Scientist: The target is a muconolactone Delta-isomerase family protein from Actinomycetes.

Target sequence: MIGRTVTGADPAEFLVTIDFTRPADMSDSDLGALRRAEAQRARELSESGHLVRLWRVPGRWANWGLWHATDRTELDQILASLPLFPLAAITVHATATHPNDPLRGTTPPRPNDDEGQQSTWPQSL

Starting minibinder: MERLTRAELLRRGAISERSLARAIRRGYAPDGPPAEAEALIRRLARILLREVRRRYREQQRRQ

Computed backbone of the complex, before any changes:
Amino acid sequence: MIGRTVTGADPAEFLVTIDFTRPADMSDSDLGALRRAEAQRARELSESGHLVRLWRVPGRWANWGLWHATDRTELDQILASLPLFPLAAITVHATATHPNDPLRGTTPPRPNDDEGQQSTWPQSL
Amino acid sequence: MERLTRAELLRRGAISERSLARAIRRGYAPDGPPAEAEALIRRLARILLREVRRRYREQQRRQ
Repeated sequence: MIGRTVTGADPAEFLVTIDFTRPADMSDSDLGALRRAEAQRARELSESGHLVRLWRVPGRWANWGLWHATDRTELDQILASLPLFPLAAITVHATATHPNDPLRGTTPPRPNDDEGQQSTWPQSL
Repeated sequence: MERLTRAELLRRGAISERSLARAIRRGYAPDGPPAEAEALIRRLARILLREVRRRYREQQRRQ
């Protein structure tokens, strides 16, 4: 078991922040239709391993996401495929392995906030 | 530091009323949208395209 590595290349990892602005003449019903399409696309991207985690920003129409893609070019294509992309302001932060990362060389831990469980997250480091 | 990715996609036609409508239709999978939803889908696509163009113009004025 010593020296076991994930076969194939590790995908590049990106922290992406998205803030949405709602057009003035878009109703709640219109937004609902767009959010349905967004949810479907997000499920597809999660199943393909591109969308790893997604966090809501409290009090704003915004999220933070942890994304995997081959490179920035593929990530840009994926983000542009989101139905809500036209309403988005997006910032991309490329990451690299840090020598002090407690998870260095391991699979990221699953969140402890699965259905039916409360979780306590550190607020910040 | 939003790059010119959105502006470039718009210039090349990768963001269009047709492509936006296709993305919105995805939300009705697997059966596809009912006939009465097609007018809504087209209207939403136009609203989104207008918003992309508005934001692109604003970005150019500030750059």

All structures and binding effects here are computed, not measured.

The first candidate carries Arg6Val and Arg26Asp. Arg6, in binder helix 1, rests on target Phe85 and hydrogen-bonds to the backbone there and at Ala88. Arg26, in helix 2, lies against target Arg41 and forms a salt bridge with target Glu44. What happens?

Colleague: The modelled interaction gets much weaker. Val6 keeps Phe85 without the hydrogen bonds, and Asp26 only grazes target Gln40. The binder's N-terminus gains contacts, but losing the salt bridge or hydrogen bonds may outweigh them.

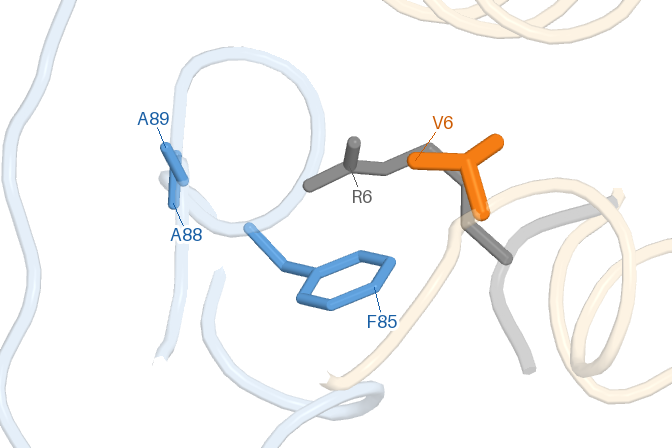
Arg6Val near target Phe85 and Ala88, with old side chains gray, new ones orange and target residues blue. Dashes in these pictures mark polar contacts in a single prediction; the text follows the consensus of the predictions, so the two can differ.

Scientist: What about Ile15Val with Arg50Gln? Ile15, in a binder loop, touches target Phe85, and Arg50, in helix 3, pairs with target Asp25.

Colleague: A far weaker modelled interaction results, with no reliable placement of the binder. Neutral glutamine cannot form the salt bridge and valine has less reach, so either could be responsible.

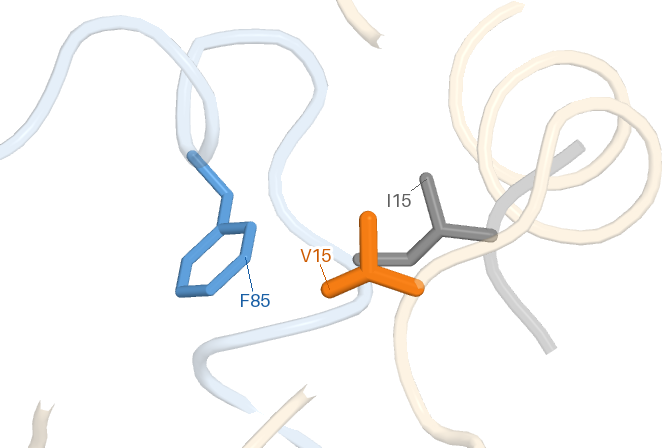
Ile15Val beside target Phe85.

Scientist: And Glu2Met with Leu44Tyr? Glu2, in the N-terminal loop, has no lasting target contact, while Leu44, in helix 3, sits against target Asp30 and Leu34.

Colleague: The modelled interaction weakens sharply, and the binding position becomes uncertain. Tyrosine may fit poorly in a space that suits leucine, though the methionine cannot be cleared.

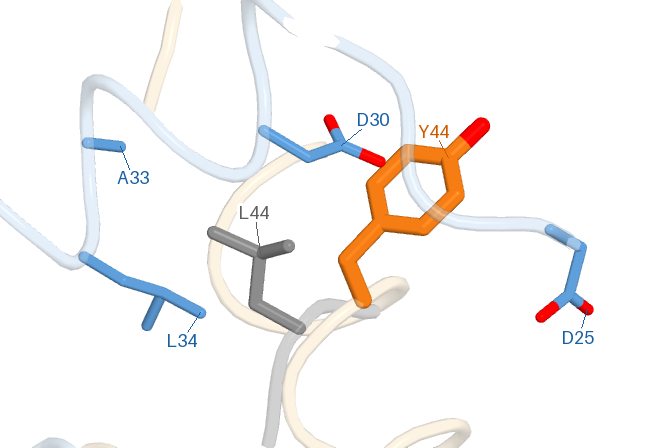
Leu44Tyr overlaid on the incumbent's pose, near target Asp30 and Leu34.

Scientist: Next come Arg50Ile and Arg55Tyr, both in helix 3. Arg50 pairs with target Asp25. Arg55 lies on target Leu87 and hydrogen-bonds to the backbone of that residue and Thr21.

Colleague: This makes the modelled interaction much weaker, leaving no dependable pose. Isoleucine has no charge to offer Asp25, and tyrosine probably cannot bridge backbone carbonyls as arginine's branched tip does.

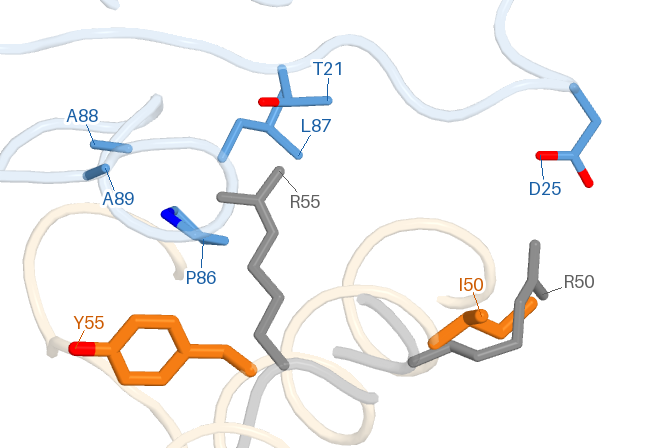
Arg55Tyr and Arg50Ile overlaid on the incumbent's pose, near target Thr21, Asp25 and Leu87.

Scientist: How do Arg26His and Gly27Tyr fare in helix 2? Arg26 pairs with target Glu44, and Gly27 just brushes target Arg36 and Ala37.

Colleague: The modelled interaction gets weaker. Tyr27 spreads over target Ala37, Gln40 and Pro83 and hydrogen-bonds to Arg41 and Glu44. But His26 scarcely reaches Glu44, and binder Arg55 loses its bond to target Thr21. The added contacts apparently fail to repay those losses.

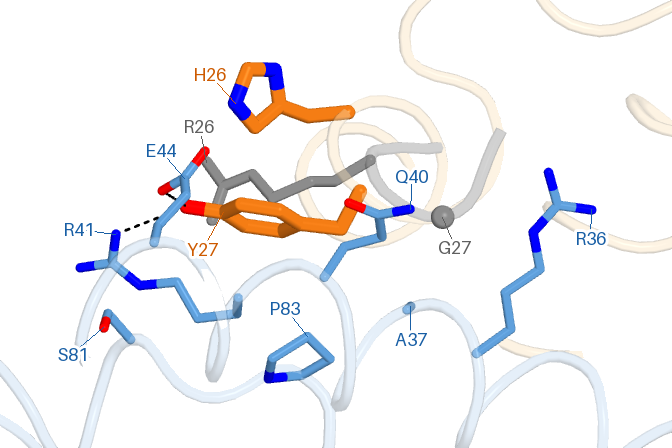
Gly27Tyr and Arg26His near target Ala37, Gln40, Arg41 and Glu44.

Scientist: Consider Arg43Asp and Glu51Gln, in helix 3. Arg43 forms a salt bridge with target Asp30, and Glu51 leans on target Pro23 and Leu87.

Colleague: Here the modelled interaction is far weaker, and no clear binding arrangement emerges. Replacing attraction to Asp30 with repulsion seems likelier to matter than the milder glutamine substitution, but neither is tested alone.

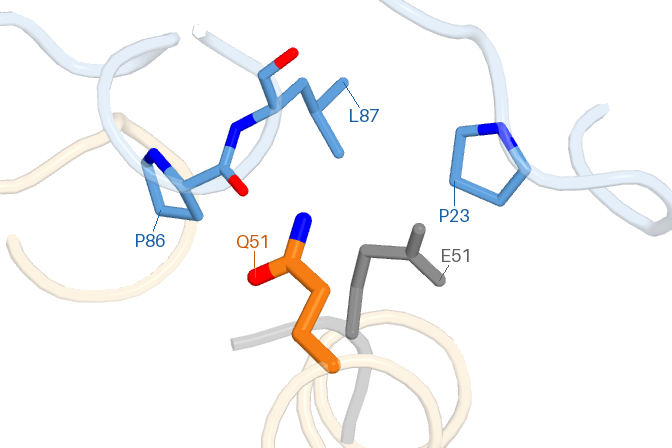
Glu51Gln overlaid on the incumbent's pose, near target Pro23 and Leu87.

Scientist: What of Leu20Met and Arg55Gln? Leu20, in helix 2, covers target Pro86, and Arg55 bonds to the target backbone at Thr21 and Leu87.

Colleague: They leave the modelled interaction much weaker and the pose unresolved. Glutamine can donate hydrogen bonds but may be too short to reach, and flexible methionine may cover the proline less snugly.

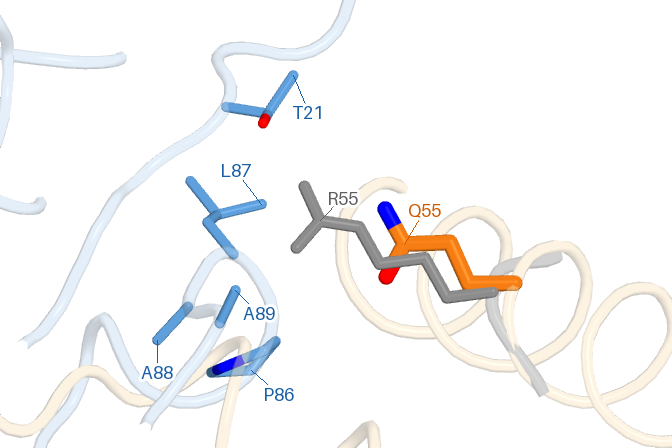
Arg55Gln overlaid on the incumbent's pose, near target Thr21 and Leu87.

Scientist: Now take Arg26Trp with Leu44Glu. The binder's Arg26 pairs with target Glu44, and its Leu44 contacts target Asp30 and Leu34.

Colleague: The modelled interaction weakens greatly, with no trustworthy pose. Tryptophan gives up the salt bridge, while glutamate would put a negative charge beside an acid and a hydrophobic side chain. Both could plausibly hurt.

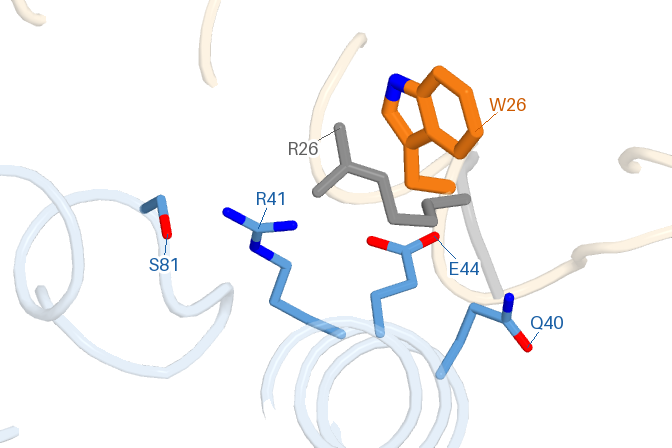
Arg26Trp overlaid on the incumbent's pose, near target Arg41 and Glu44.

Scientist: And Ile15Leu with Gly27Glu? Ile15 touches target Phe85, and Gly27 skims target Arg36 and Ala37.

Colleague: The modelled interaction comes out weaker. Yet Leu15 keeps Phe85, Glu27 forms a salt bridge with Arg36, and binder Leu4 gains target Asp76. These contacts don't explain the decline.

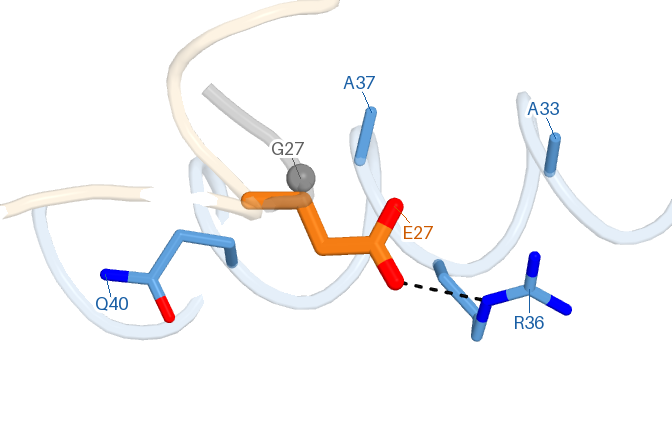
Gly27Glu near target Arg36 and Ala37.

Scientist: What do Arg6Ala and Ala14Glu do? Arg6 rests on target Phe85 and bonds to the nearby backbone, while Ala14, in a loop, makes no consistent contact.

Colleague: The modelled interaction gets stronger, and this candidate becomes the incumbent. Ala6 fits against target Phe85 and Pro86, binder Leu4 settles onto target Asp76, Leu79 and Phe85, and Glu14 stays free of the target. A small residue at 6 may allow a closer approach, although Glu14 could contribute indirectly. Arg6's hydrogen bonds look dispensable, which points toward Asp26 or valine's branching in the first candidate.

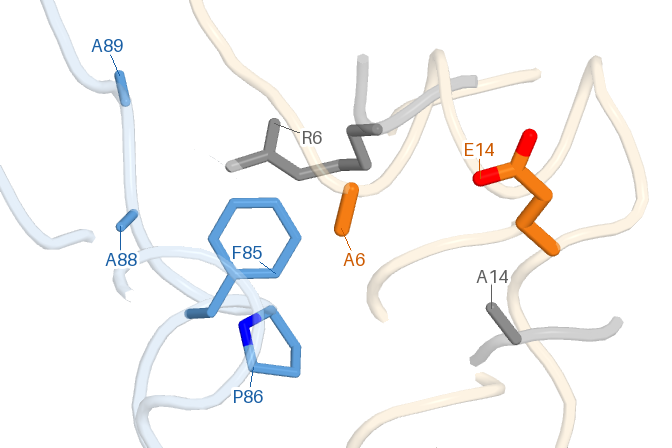
Arg6Ala and Ala14Glu, with target Phe85, Pro86 and Ala88.

Scientist: On that new incumbent, what about Glu2Met and Ala29Val? Glu2 now grazes target Arg72 and the strand from Ile90 to Val92. Ala29, in the loop after helix 2, brushes target Gln40 and Glu44.

Colleague: The modelled interaction becomes far weaker, and the binder has no settled position. Such light contacts don't account for that. Valine might strain the loop, but Met2 is also common to this candidate and an earlier, much weaker one.

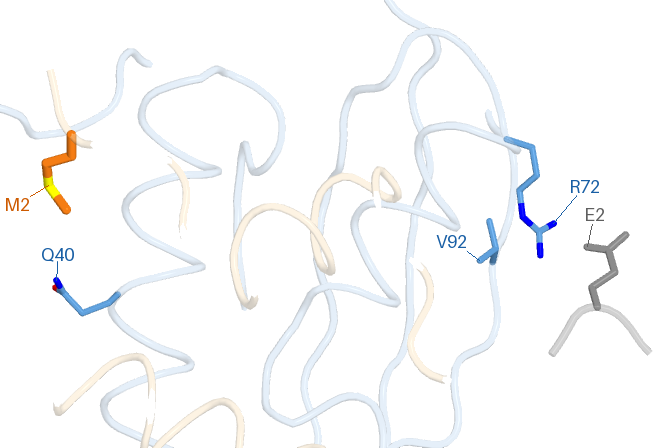
Glu2Met overlaid on the incumbent's pose, near target Arg72 and Val92.

Scientist: How about Ala6Ser and Ala29Pro? Ala6 sits on target Phe85 and Pro86, and Ala29 lightly touches target Gln40 and Glu44.

Colleague: That pair weakens the modelled interaction. Ser6 keeps Phe85 and hydrogen-bonds to the Pro86 backbone, and binder Glu2 pairs with target Arg72, but Pro29 has no stable contact. Proline's constrained backbone may disturb the loop.

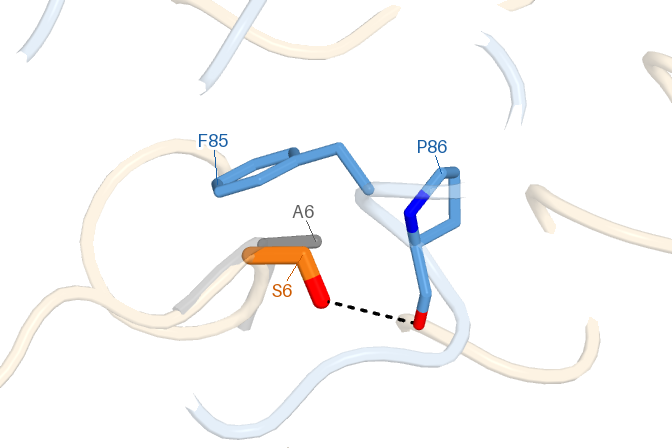
Ala6Ser beside target Phe85 and Pro86.

Scientist: Then there are Leu4Glu and Ala29Gly. Leu4, in the N-terminal loop, nestles among target Asp76, Leu79, Phe85 and Ile90, with a backbone hydrogen bond to Ile90. Ala29 grazes target Gln40 and Glu44.

Colleague: The modelled interaction gets weaker. Neither new residue holds the target, and binder Arg55 trades its bond to target Thr21 for ones to Pro86 and Ala88. Glutamate probably suits that largely hydrophobic patch poorly, especially beside Asp76, and glycine may loosen its loop.

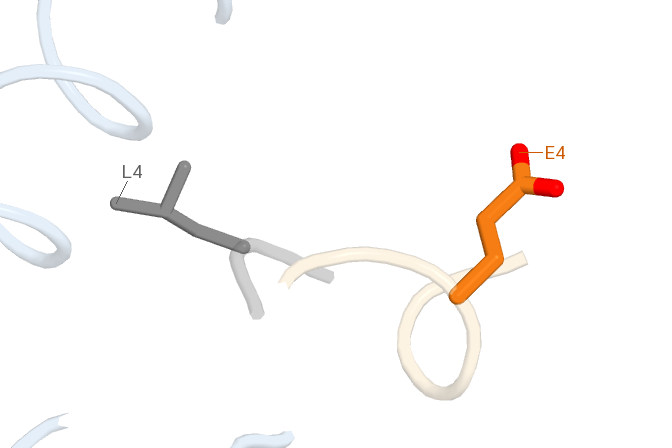
Leu4Glu with the earlier binder overlaid on the candidate's pose, and no target residue near enough to draw.

Scientist: Suppose Ala6Ser comes with Gly27Thr. Ala6 contacts target Phe85 and Pro86, while Gly27 skims target Ala37, Gln40, Arg41 and Pro83.

Colleague: The modelled interaction is essentially unchanged, so the incumbent stays. Ser6 again bonds to the Pro86 backbone, Thr27 rests on Ala37 and Gln40, and binder Leu40 meets target Ala33. Unless the substitutions cancel out, serine is tolerated, which makes Pro29 the likelier cause of the earlier decline.

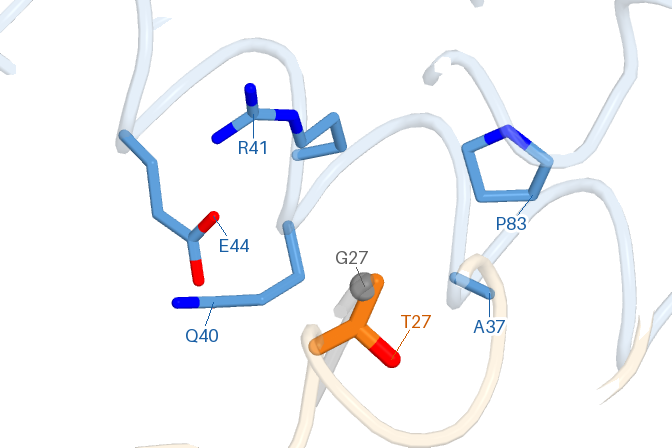
Gly27Thr near target Ala37 and Gln40.

Scientist: What follows from Glu2Thr and Ile15Leu? Glu2 only grazes target Arg72 and the strand from Ile90 to Val92, and Ile15 no longer has a regular contact.

Colleague: A stronger modelled interaction, making this the incumbent. Thr2 forms a backbone-to-backbone hydrogen bond with target Val92, while Leu15 has no steady partner. Threonine favors extended conformations and may help the N-terminus lie along the target strand, though an indirect effect of Leu15 remains possible.

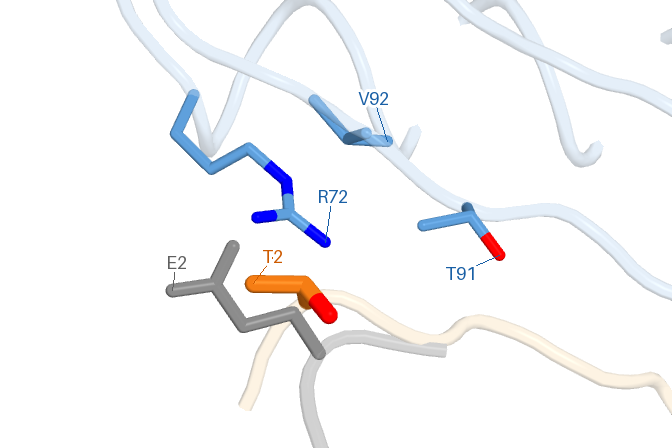
Glu2Thr near target Arg72, Thr91 and Val92.

Scientist: From there, what about Ala35Gly and Glu51Val, in helix 3? Ala35 has no persistent target contact, and Glu51 leans on target Pro23.

Colleague: The modelled interaction weakens. Val51 keeps Pro23, and binder Arg54 pairs with target Asp25. However, binder Arg55 loses target Leu87 while leaning onto Thr21, and binder Ala29 loses a hydrogen bond to target Gln40. Glycine and valine both favor helices less than the residues they replace, so helix 3 may shift.

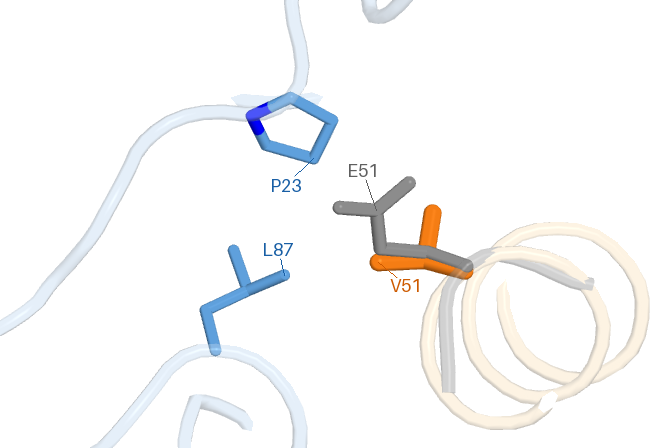
Glu51Val near target Pro23 and Leu87.

Scientist: And Ile24Arg with Ala29Gly? Ile24, in helix 2, presses against target Leu34, and Ala29 has that backbone hydrogen bond to target Gln40.

Colleague: The modelled interaction gets much weaker. Arg24 leaves Leu34 to lie on target Ser81 and bond to its backbone, while Gly29 loses Gln40. The new polar contact probably cannot replace the hydrophobic one, and loop flexibility may add to the cost.

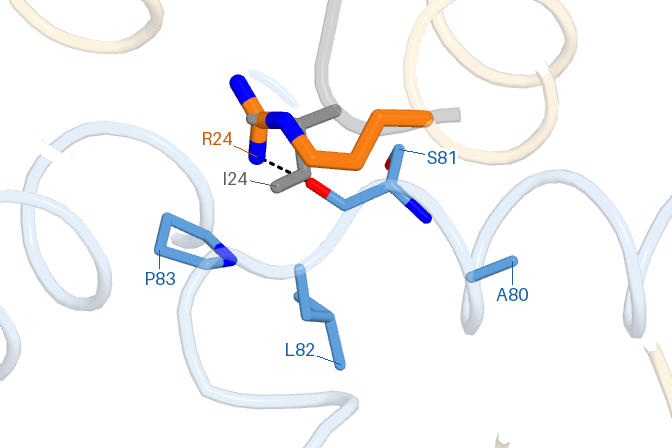
Ile24Arg with the earlier binder overlaid on the candidate's pose, near target Ser81 and Pro83.

Scientist: Which design is best overall?

Colleague: The incumbent carrying Glu2Thr, Arg6Ala, Ala14Glu and Ile15Leu. Its modelled interaction is far stronger than the starting design's, and its interface is predicted with confidence.

Final sequence: MTRLTAAELLRRGELSERSLARAIRRGYAPDGPPAEAEALIRRLARILLREVRRRYREQQRRQ

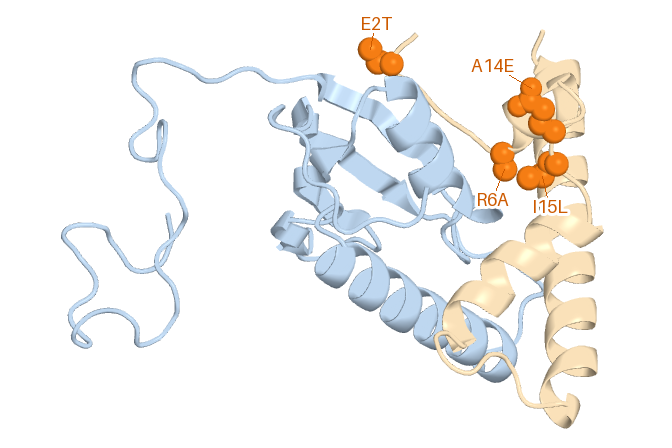
The final complex, with the target pale blue, the binder pale orange and side chains that differ from the start as orange spheres.

Scientist: So what does this target want from a binder?

Colleague: The predictions favor hydrophobic cover for target Phe85, Pro86, Leu87 and Leu34, supplied by binder Leu4, Leu9, Leu20, Ile24, Leu44, Leu48 and Val52. They favor a small residue at binder position 6, and an N-terminus whose backbone pairs with target Ile90 and Val92 through Leu4 and Thr2.

Around that core, they favor binder arginines at 26, 43 and 50 facing target Glu44, Asp30 and Asp25, with Arg55 reaching the target backbone at Thr21 and Leu87. Alanine is the preferred residue at binder position 29.

They disfavor removing those arginines, putting charges at binder positions 4, 24 or 44, and placing methionine at 2. Larger side chains at 27 add contacts without a predicted gain. Because the substitutions come in pairs, each preference for a single position remains an inference.